# Designing an antibody Fv against a thioredoxin family protein

Our target is a bacterial thioredoxin family protein: MNKNKLRIELLLASPPTGKCQKLLNMVESIKDEVDRDVKLDVYFAGSSNTKTPSEGYKKAVRSKRIRIPASFVNGEKFSEKKIPKKEDFINKISQY

We start from this antibody Fv: VH: EVQLQQSGPDLVKPGASVKISCKTSGYIFTDDDLHWVKQSHGKSLEWIGGIDPEDGETSYNQKFKDKATMTVDKSSSTGYMELRSLTSEDSAVYYCTRRYYDIDKGKQIDYWGQGTLVTVSS VL: DIQMTQTTSSLSASLGDRVTITCSASQGIKKSLNWYQQKPDGTVKLLIYYASTLQSGVPSRFSGSGSGTDYSLTISNLEPEDIATYYCQQNYDDPDTFGGGTKLEIK

Computed backbone of the complex, before any changes:
């Protein structure tokens, strides 16, 4: 069985509150529920903490129009501004 | 300067409906959700729901799902909340509010309307 | 729903005093807690978010602390402008919920 690592990247306010906290809660819940090896990387707006982000993350941040909270699954932007439904997030994960 | 200006007070009869407006200025209306909060006289605040002005998607507190309807008009940068089937329990001050995350400064900024008094009297 | 409790509904204190207002949640909320000030005229202002982070423009005499279920707002060196009602609010889970408020009066 070839096990692909699953990487979830989040761009949040620092500190996270409101929608940012709710998205973080959802992703942590998904990580606990799926039978996958999940790497969760959290990045904070206005901070220099992005030493090894995915290429998709770097592209989105470089545009300077990304809205928070934002999520990325295996380097692909999945959501911005809105919190996706949990079932939609799980469905996206299943595509990898 | 960001401002949220609400419509003036309403005195209404039981069973009627009222529509409260929240005209926004000083920011891009579709950037952030608009939320509505109820405060009954001398009591705490209750979150009614939020609306995304970009596509009109709503999220309601279950308590208010059958009482309140939130809408937006992008062309006028105005949010609305309609309260239906009014009873004396609906008498309150209603606030619109916007939470803004300044990504460049990394800070949260919170804006509130001045409140709209609704009085339901028989 | 997450219930927020402020057991003290009103407080009296003297100018220059240090006052602590408490708030408890019915479950852990991981510091996703805000403090609001409502002046007598109805004006509402965010003071503190994420339990301890001061909103821009809020005087440093305001501070917040807490974790898990138990949170507090501290006002040091009370000033006349601090006459208000103070509400805690959780935004950890929907629906957002508020405490009952603590009215602060200055003797």
């Amino acid at each position: 069985m070839n096990k692909n690592k699953l990487r979830i990247e989040l761009l949040l306010a620092s500190p996270p509150t409101g929608k940012c906290q709710k998205l973080l809660n959802m992703v942590e819940s998904i990580k606990d529920e799926v039978d996958r090896d999940v790497k969760l990387d959290v990045y904070f707006a206005g901070s220099s903490n992005t030493k090894t982000p995915s290429e998709g993350y770097k592209k989105a941040v470089r545009s300077k129009r990304i809205r928070i909270p934002a999520s990325f699954v295996n380097g692909e932007k999945f959501s911005e501004k809105k919190i996706p439904k949990k079932e939609d997030f799980i469905n996206k994960i299943s595509q990898y | 300067e960001v401002q949220l200006q609400q419509s003036g007070p309403d005195l209404v009869k039981p069973g009627a409906s009222v529509k409260i407006s929240c005209k926004t200025s000083g920011y891009i209306f579709t950037d952030d959700d608009l939320h509505w909060v109820k405060q009954s006289h001398g009591k705490s605040l209750e979150w009614i729901g939020g609306i995304d002005p970009e596509d009109g998607e709503t999220s309601y507190n279950q308590k208010f799902k059958d009482k309140a309807t939130m809408t937006v008009d992008k062309s006028s940068s105005t949010g609305y909340m309609e309260l239906r089937s009014l009873t004396s329990e609906d008498s309150a001050v209603y606030y619109c509010t916007r939470r803004y995350y300044d990504i460049d400064k990394g800070k949260q900024i919170d804006y509130w309307g001045q409140g709209t008094l609704v009085t339901v009297s028989s | 729903d997450i219930q927020m409790t402020q057991t003290t509904s009103s407080l009296s204190a003297s100018l220059g005093d240090r006052v602590t207002i408490t708030c408890s949640a019915s479950q852990g909320i991981k510091k996703s807690l805000n403090w609001y000030q409502q002046k007598p005229d109805g004006t509402v202002k965010l003071l503190i978010y994420y339990a301890s982070t001061l909103q821009s423009g809020v005087p440093s005499r305001f501070s917040g602390s807490g974790s898990g279920t138990d949170y507090s707002l501290t006002i040091s060196n009370l000033e006349p402008e601090d006459i208000a009602t103070y509400y805690c609010q959780q935004n950890y889970d929907d629906p957002d919920t508020f405490g009952g408020g603590t009215k602060l009066e200055i003797k």

The structures and effects we discuss are a structural model's predictions, plausible but unverified by experiment.

## Heavy-chain acids and the CDR-H3 tyrosine

Let's begin with HC D52I, numbering sequentially along the binder's heavy chain (HC) and light chain (LC). In the starting design, our reference, this CDR-H2 aspartate forms salt bridges with target K81 and K82. The predicted consequence for complex formation is a large loss. No reliable binding arrangement emerges, probably because isoleucine offers those lysines no opposite charge. We carry edits forward only when they improve on the reference.

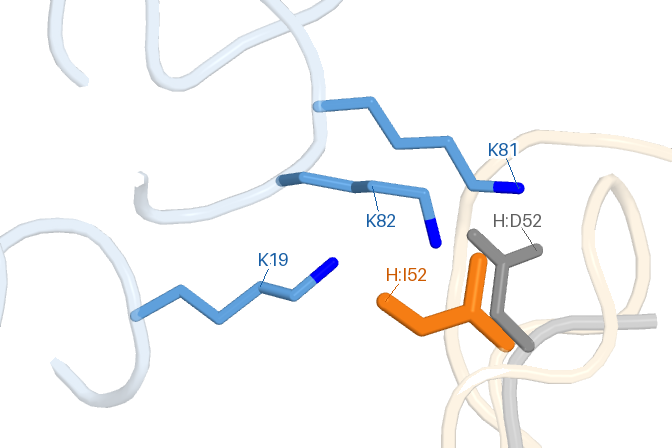
HC D52I overlaid on the reference pose, with the old side chain gray, the new one orange, and target K19, K81 and K82 blue. Here and below, any dashes link polar atoms that lie close in one sampled model; the description keeps to bonds found in a majority of the models.

Next comes HC Y101S, in CDR-H3. The tyrosine rests against target A13 and I68 and hydrogen-bonds to the backbone of T17. Our model estimates that the edit diminishes binding. It cannot place this design with confidence, but serine is presumably too short to fill the ring's role.

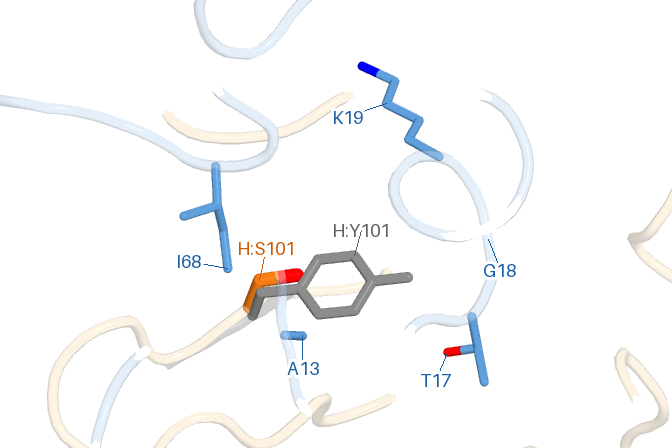
HC Y101S with target A13, T17, G18, K19 and I68.

What if we keep the charges and change their reach, with HC D33E and HC E54D? HC D33 pairs with target K19, and HC E54 with target R67 and K81. Given both edits, the design is expected to fall far short of the reference in binding. Its contacts are uncertain. These salt bridges may depend on precise side-chain length, though we cannot say which edit does the harm.

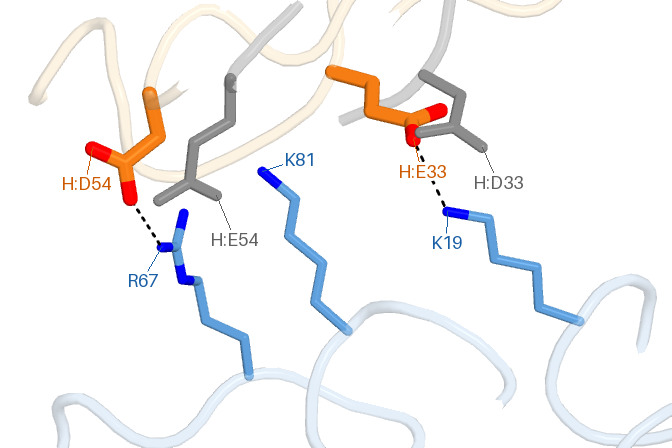
HC D33E and HC E54D with target K19, R67 and K81.

HC D52S puts a small polar residue in place of the aspartate bridging target K81 and K82. With this edit, the binder is predicted to underperform the reference badly, and its position is unresolved. Serine and isoleucine both fare poorly, which points to the missing carboxylate as the cause.

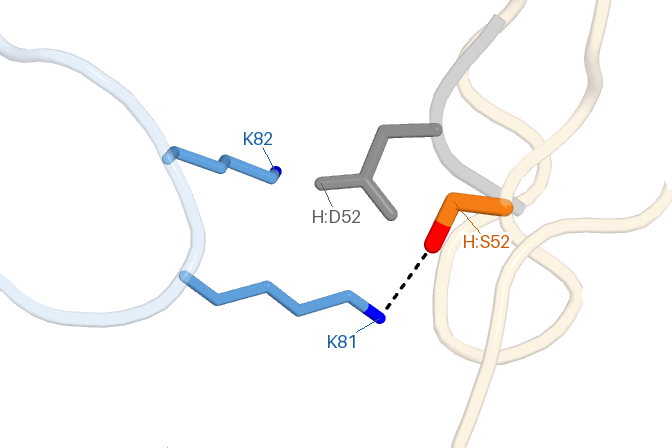
HC D52S with target K81 and K82.

Now combine HC D52P, replacing the same partner of target K81 and K82, with LC S32D, replacing a CDR-L1 serine that touches target Q21. Assuming the binder acquires both, we predict a much less stable complex. We get no trustworthy view of the new contacts. Losing the HC D52 charge could suffice, and proline may distort the loop, so we learn little about LC S32D.

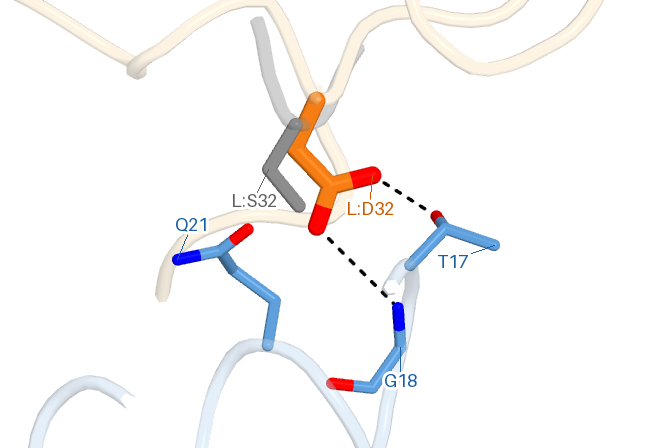
LC S32D with target T17, G18 and Q21.

## The light-chain loops alongside CDR-H3

Our next design pairs LC K30Q with LC N91H. The lysine forms a salt bridge with target E28, while the asparagine hydrogen-bonds to target T17 and lies against G18. For complex formation, the computed result is a loss. The binding geometry is unclear: a missing charge pair or crowding by histidine could be responsible.

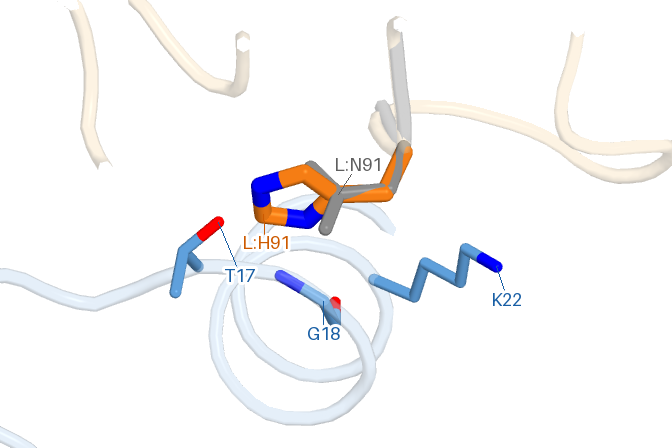
LC N91H overlaid on the reference pose, with target T17, G18 and K22.

LC K30H changes only the lysine paired with target E28. By our model's estimate, binding weakens, and no dependable pose appears. Histidine is shorter and mostly uncharged at neutral pH, so both replacements here are consistent with target E28 preferring a positive partner.

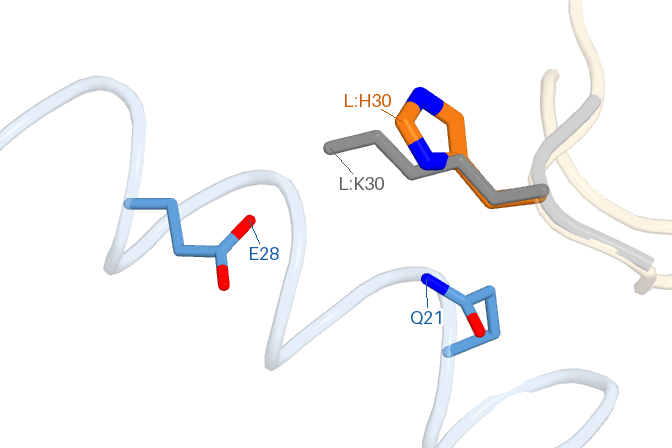
LC K30H overlaid on the reference pose, with target Q21 and E28.

Consider HC Y101K with LC D94Q. The tyrosine contacts target A13, T17 and I68, and the aspartate pairs with target K22. Given these edits, we expect binding far below the reference's. The model settles on no clear arrangement. Adding a positive charge and removing a negative one probably suits this lysine-rich surface poorly, and the ring is gone too.

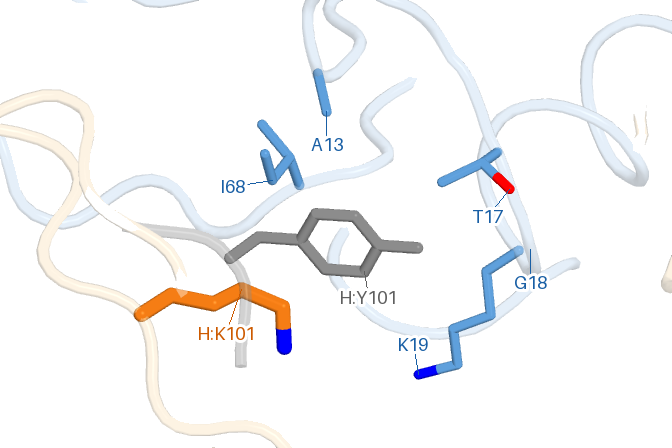
HC Y101K overlaid on the reference pose, near target A13, T17, K19 and I68.

HC Y101T offers a small, branched side chain where tyrosine meets target A13, I68 and the T17 backbone. With threonine in place, the modelled binder underperforms the reference. Its placement is doubtful, but like serine, threonine likely lacks the ring's reach and surface. Our reference is still the starting design.

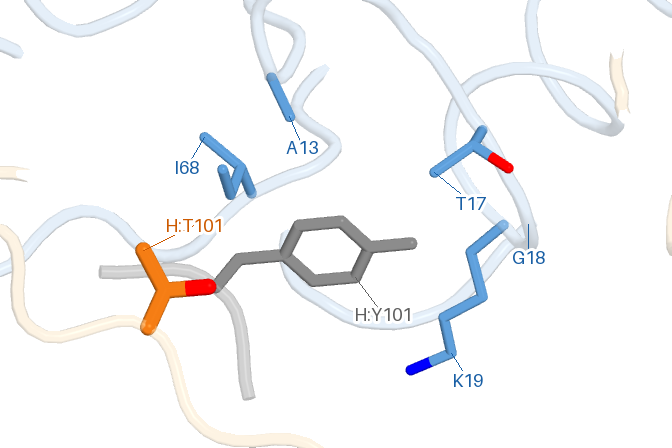
HC Y101T overlaid on the reference pose, near target A13, T17 and I68.

## Around target A45, P15 and T17

Further along CDR-H3, HC G106Q replaces a glycine that only grazes target S14 and A45. The predicted consequence for complex formation is a gain. Glutamine hydrogen-bonds to target S47 and the A45 backbone and lies against G46, apparently reaching a loop that glycine leaves largely unused.

Elsewhere, HC E57 packs against target K82, and HC Y101 bonds to the target's S14 backbone. HC Q108 gains a hydrogen bond to target T17, while LC N91 loses its own. This design becomes the reference.

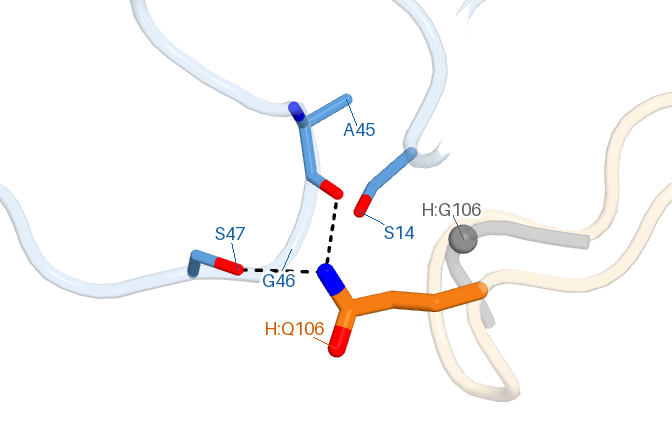
HC G106Q with target S14, A45, G46 and S47.

Onto that go HC I109K and LC S32D. The isoleucine has no lasting target contact, and the serine touches target Q21. If the binder acquires both, the complex is predicted to be more stable, so we keep both in the reference.

LC D32 still touches target Q21, adds packing against T17 and hydrogen-bonds to the G18 backbone, whose amide can donate to a carboxylate. HC K109 makes no persistent target contact. The aspartate offers the more visible explanation, but neither edit is tested alone.

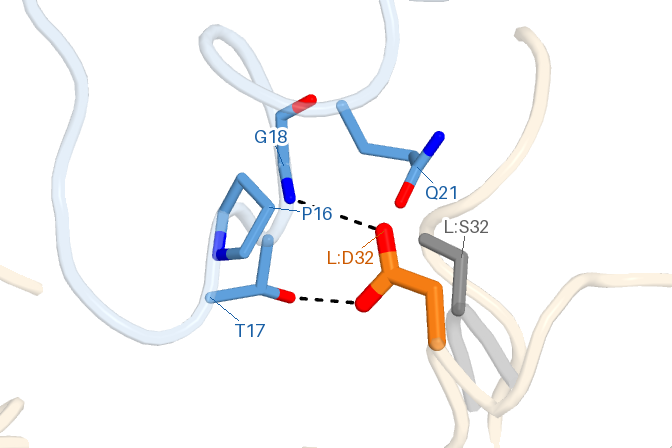
LC S32D with target P16, T17, G18 and Q21.

In CDR-L2, LC Y50S replaces a tyrosine now resting on target P15 and T17. Our model estimates that this reduces binding. Serine retains only the P15 contact. LC K30 loses its salt bridge to target E28, and LC D32 and LC D94 lose packing on target Q21 and K22, respectively. New links from HC D31 to target R65 and from LC K30 to target N25 apparently don't compensate. The ring may help seat the light chain, and it stays.

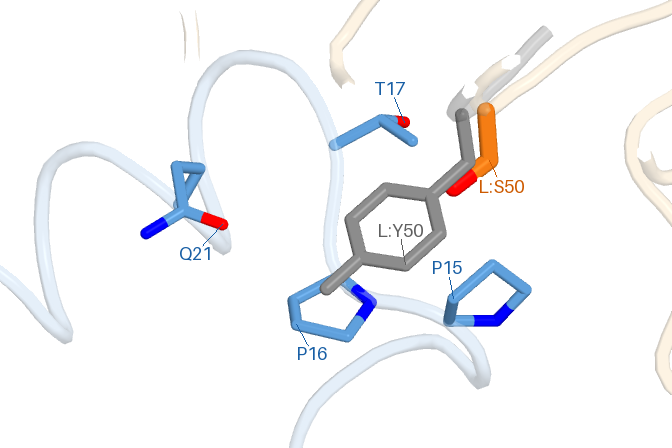
LC Y50S with target P15, P16, T17 and Q21.

## CDR-H3 and CDR-L3

HC R99E reverses the charge of an arginine with no consistent target contact. Given this edit, the design is expected to bind far more weakly than the reference. Glutamate has no regular target partner either, yet the binder sits differently. Direct contacts don't explain this; perhaps the arginine supports the shape of CDR-H3.

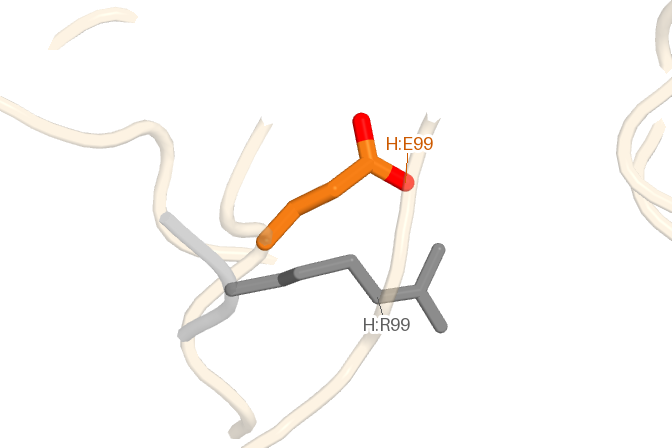
HC R99E, with the earlier binder overlaid on the new pose and no target residue close enough to draw.

LC N91L replaces an asparagine that now merely brushes target G18 and K22. With leucine in place, the binder is predicted to outperform the reference, and takes over that role. Leucine packs against target G18. With this position's hydrogen bond to target T17 already gone, a nonpolar side chain plausibly makes better use of the space beside the glycine.

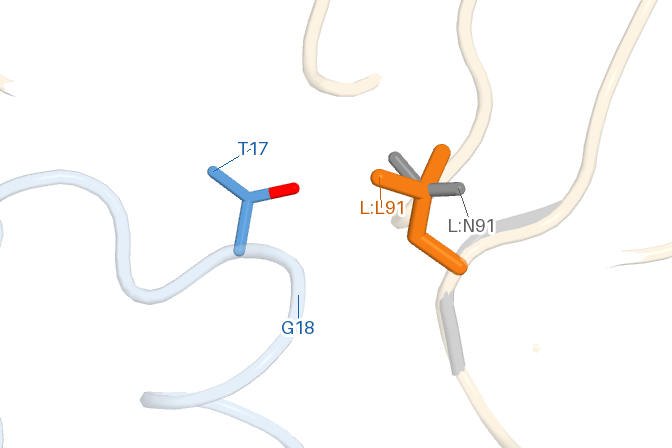
LC N91L with target T17 and G18.

Now take HC Y101R with LC L91A. The tyrosine lies against target A13, S14 and I68 and bonds to the S14 backbone, while the leucine touches target G18. Assuming both edits, we expect a far less stable complex, and we keep neither. The new contacts cannot be assigned reliably. Lost packing and an added positive charge near target K19 could each contribute.

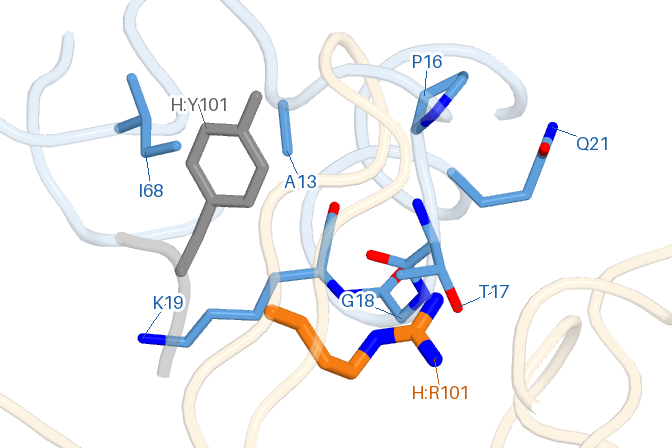
HC Y101R overlaid on the reference pose, near target A13, T17, K19 and I68.

## The whole interface

The best design carries HC G106Q, HC I109K, LC S32D and LC N91L. Its interface is confidently modelled, and its predicted binding is far better than at the start.

Here is its sequence: VH: EVQLQQSGPDLVKPGASVKISCKTSGYIFTDDDLHWVKQSHGKSLEWIGGIDPEDGETSYNQKFKDKATMTVDKSSSTGYMELRSLTSEDSAVYYCTRRYYDIDKQKQKDYWGQGTLVTVSS VL: DIQMTQTTSSLSASLGDRVTITCSASQGIKKDLNWYQQKPDGTVKLLIYYASTLQSGVPSRFSGSGSGTDYSLTISNLEPEDIATYYCQQLYDDPDTFGGGTKLEIK

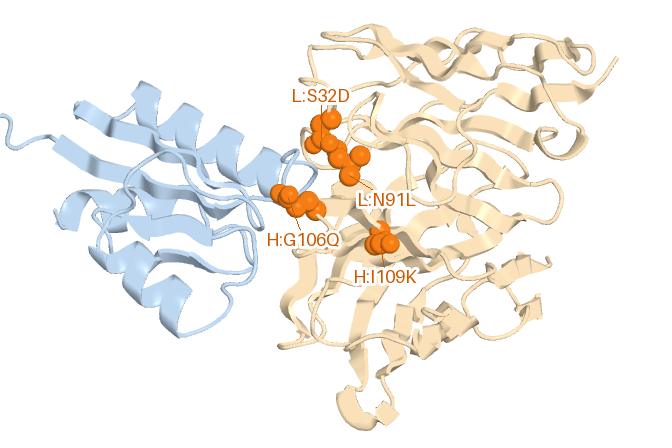
The final complex, with the target pale blue, the binder pale orange and side chains that differ from the start as orange spheres.

So what does this target want? The predictions favor acids facing its lysines and arginines, most clearly HC D52 at target K81 and K82. Alongside it, HC E54, D55 and E57 engage the target's R67, K81 and K82 patch, HC D33 meets target K19, and LC D94 and D96 meet target K22. Opposite target E28, they favor lysine at LC 30.

Along the target's A13 to G18 loop, they favor substantial packing surfaces: tyrosines at HC 101 and LC 50, and leucine at LC 91. They also favor glutamine at HC 106, hydrogen-bonding to target A45 and S47, and aspartate at LC 32 together with lysine at HC 109.

They argue against neutralizing HC D52 or LC K30, shrinking either tyrosine, or swapping the acid lengths at HC 33 and 54 together. They also warn against reversing the charge of HC R99: even against this basic surface, where an acid goes matters.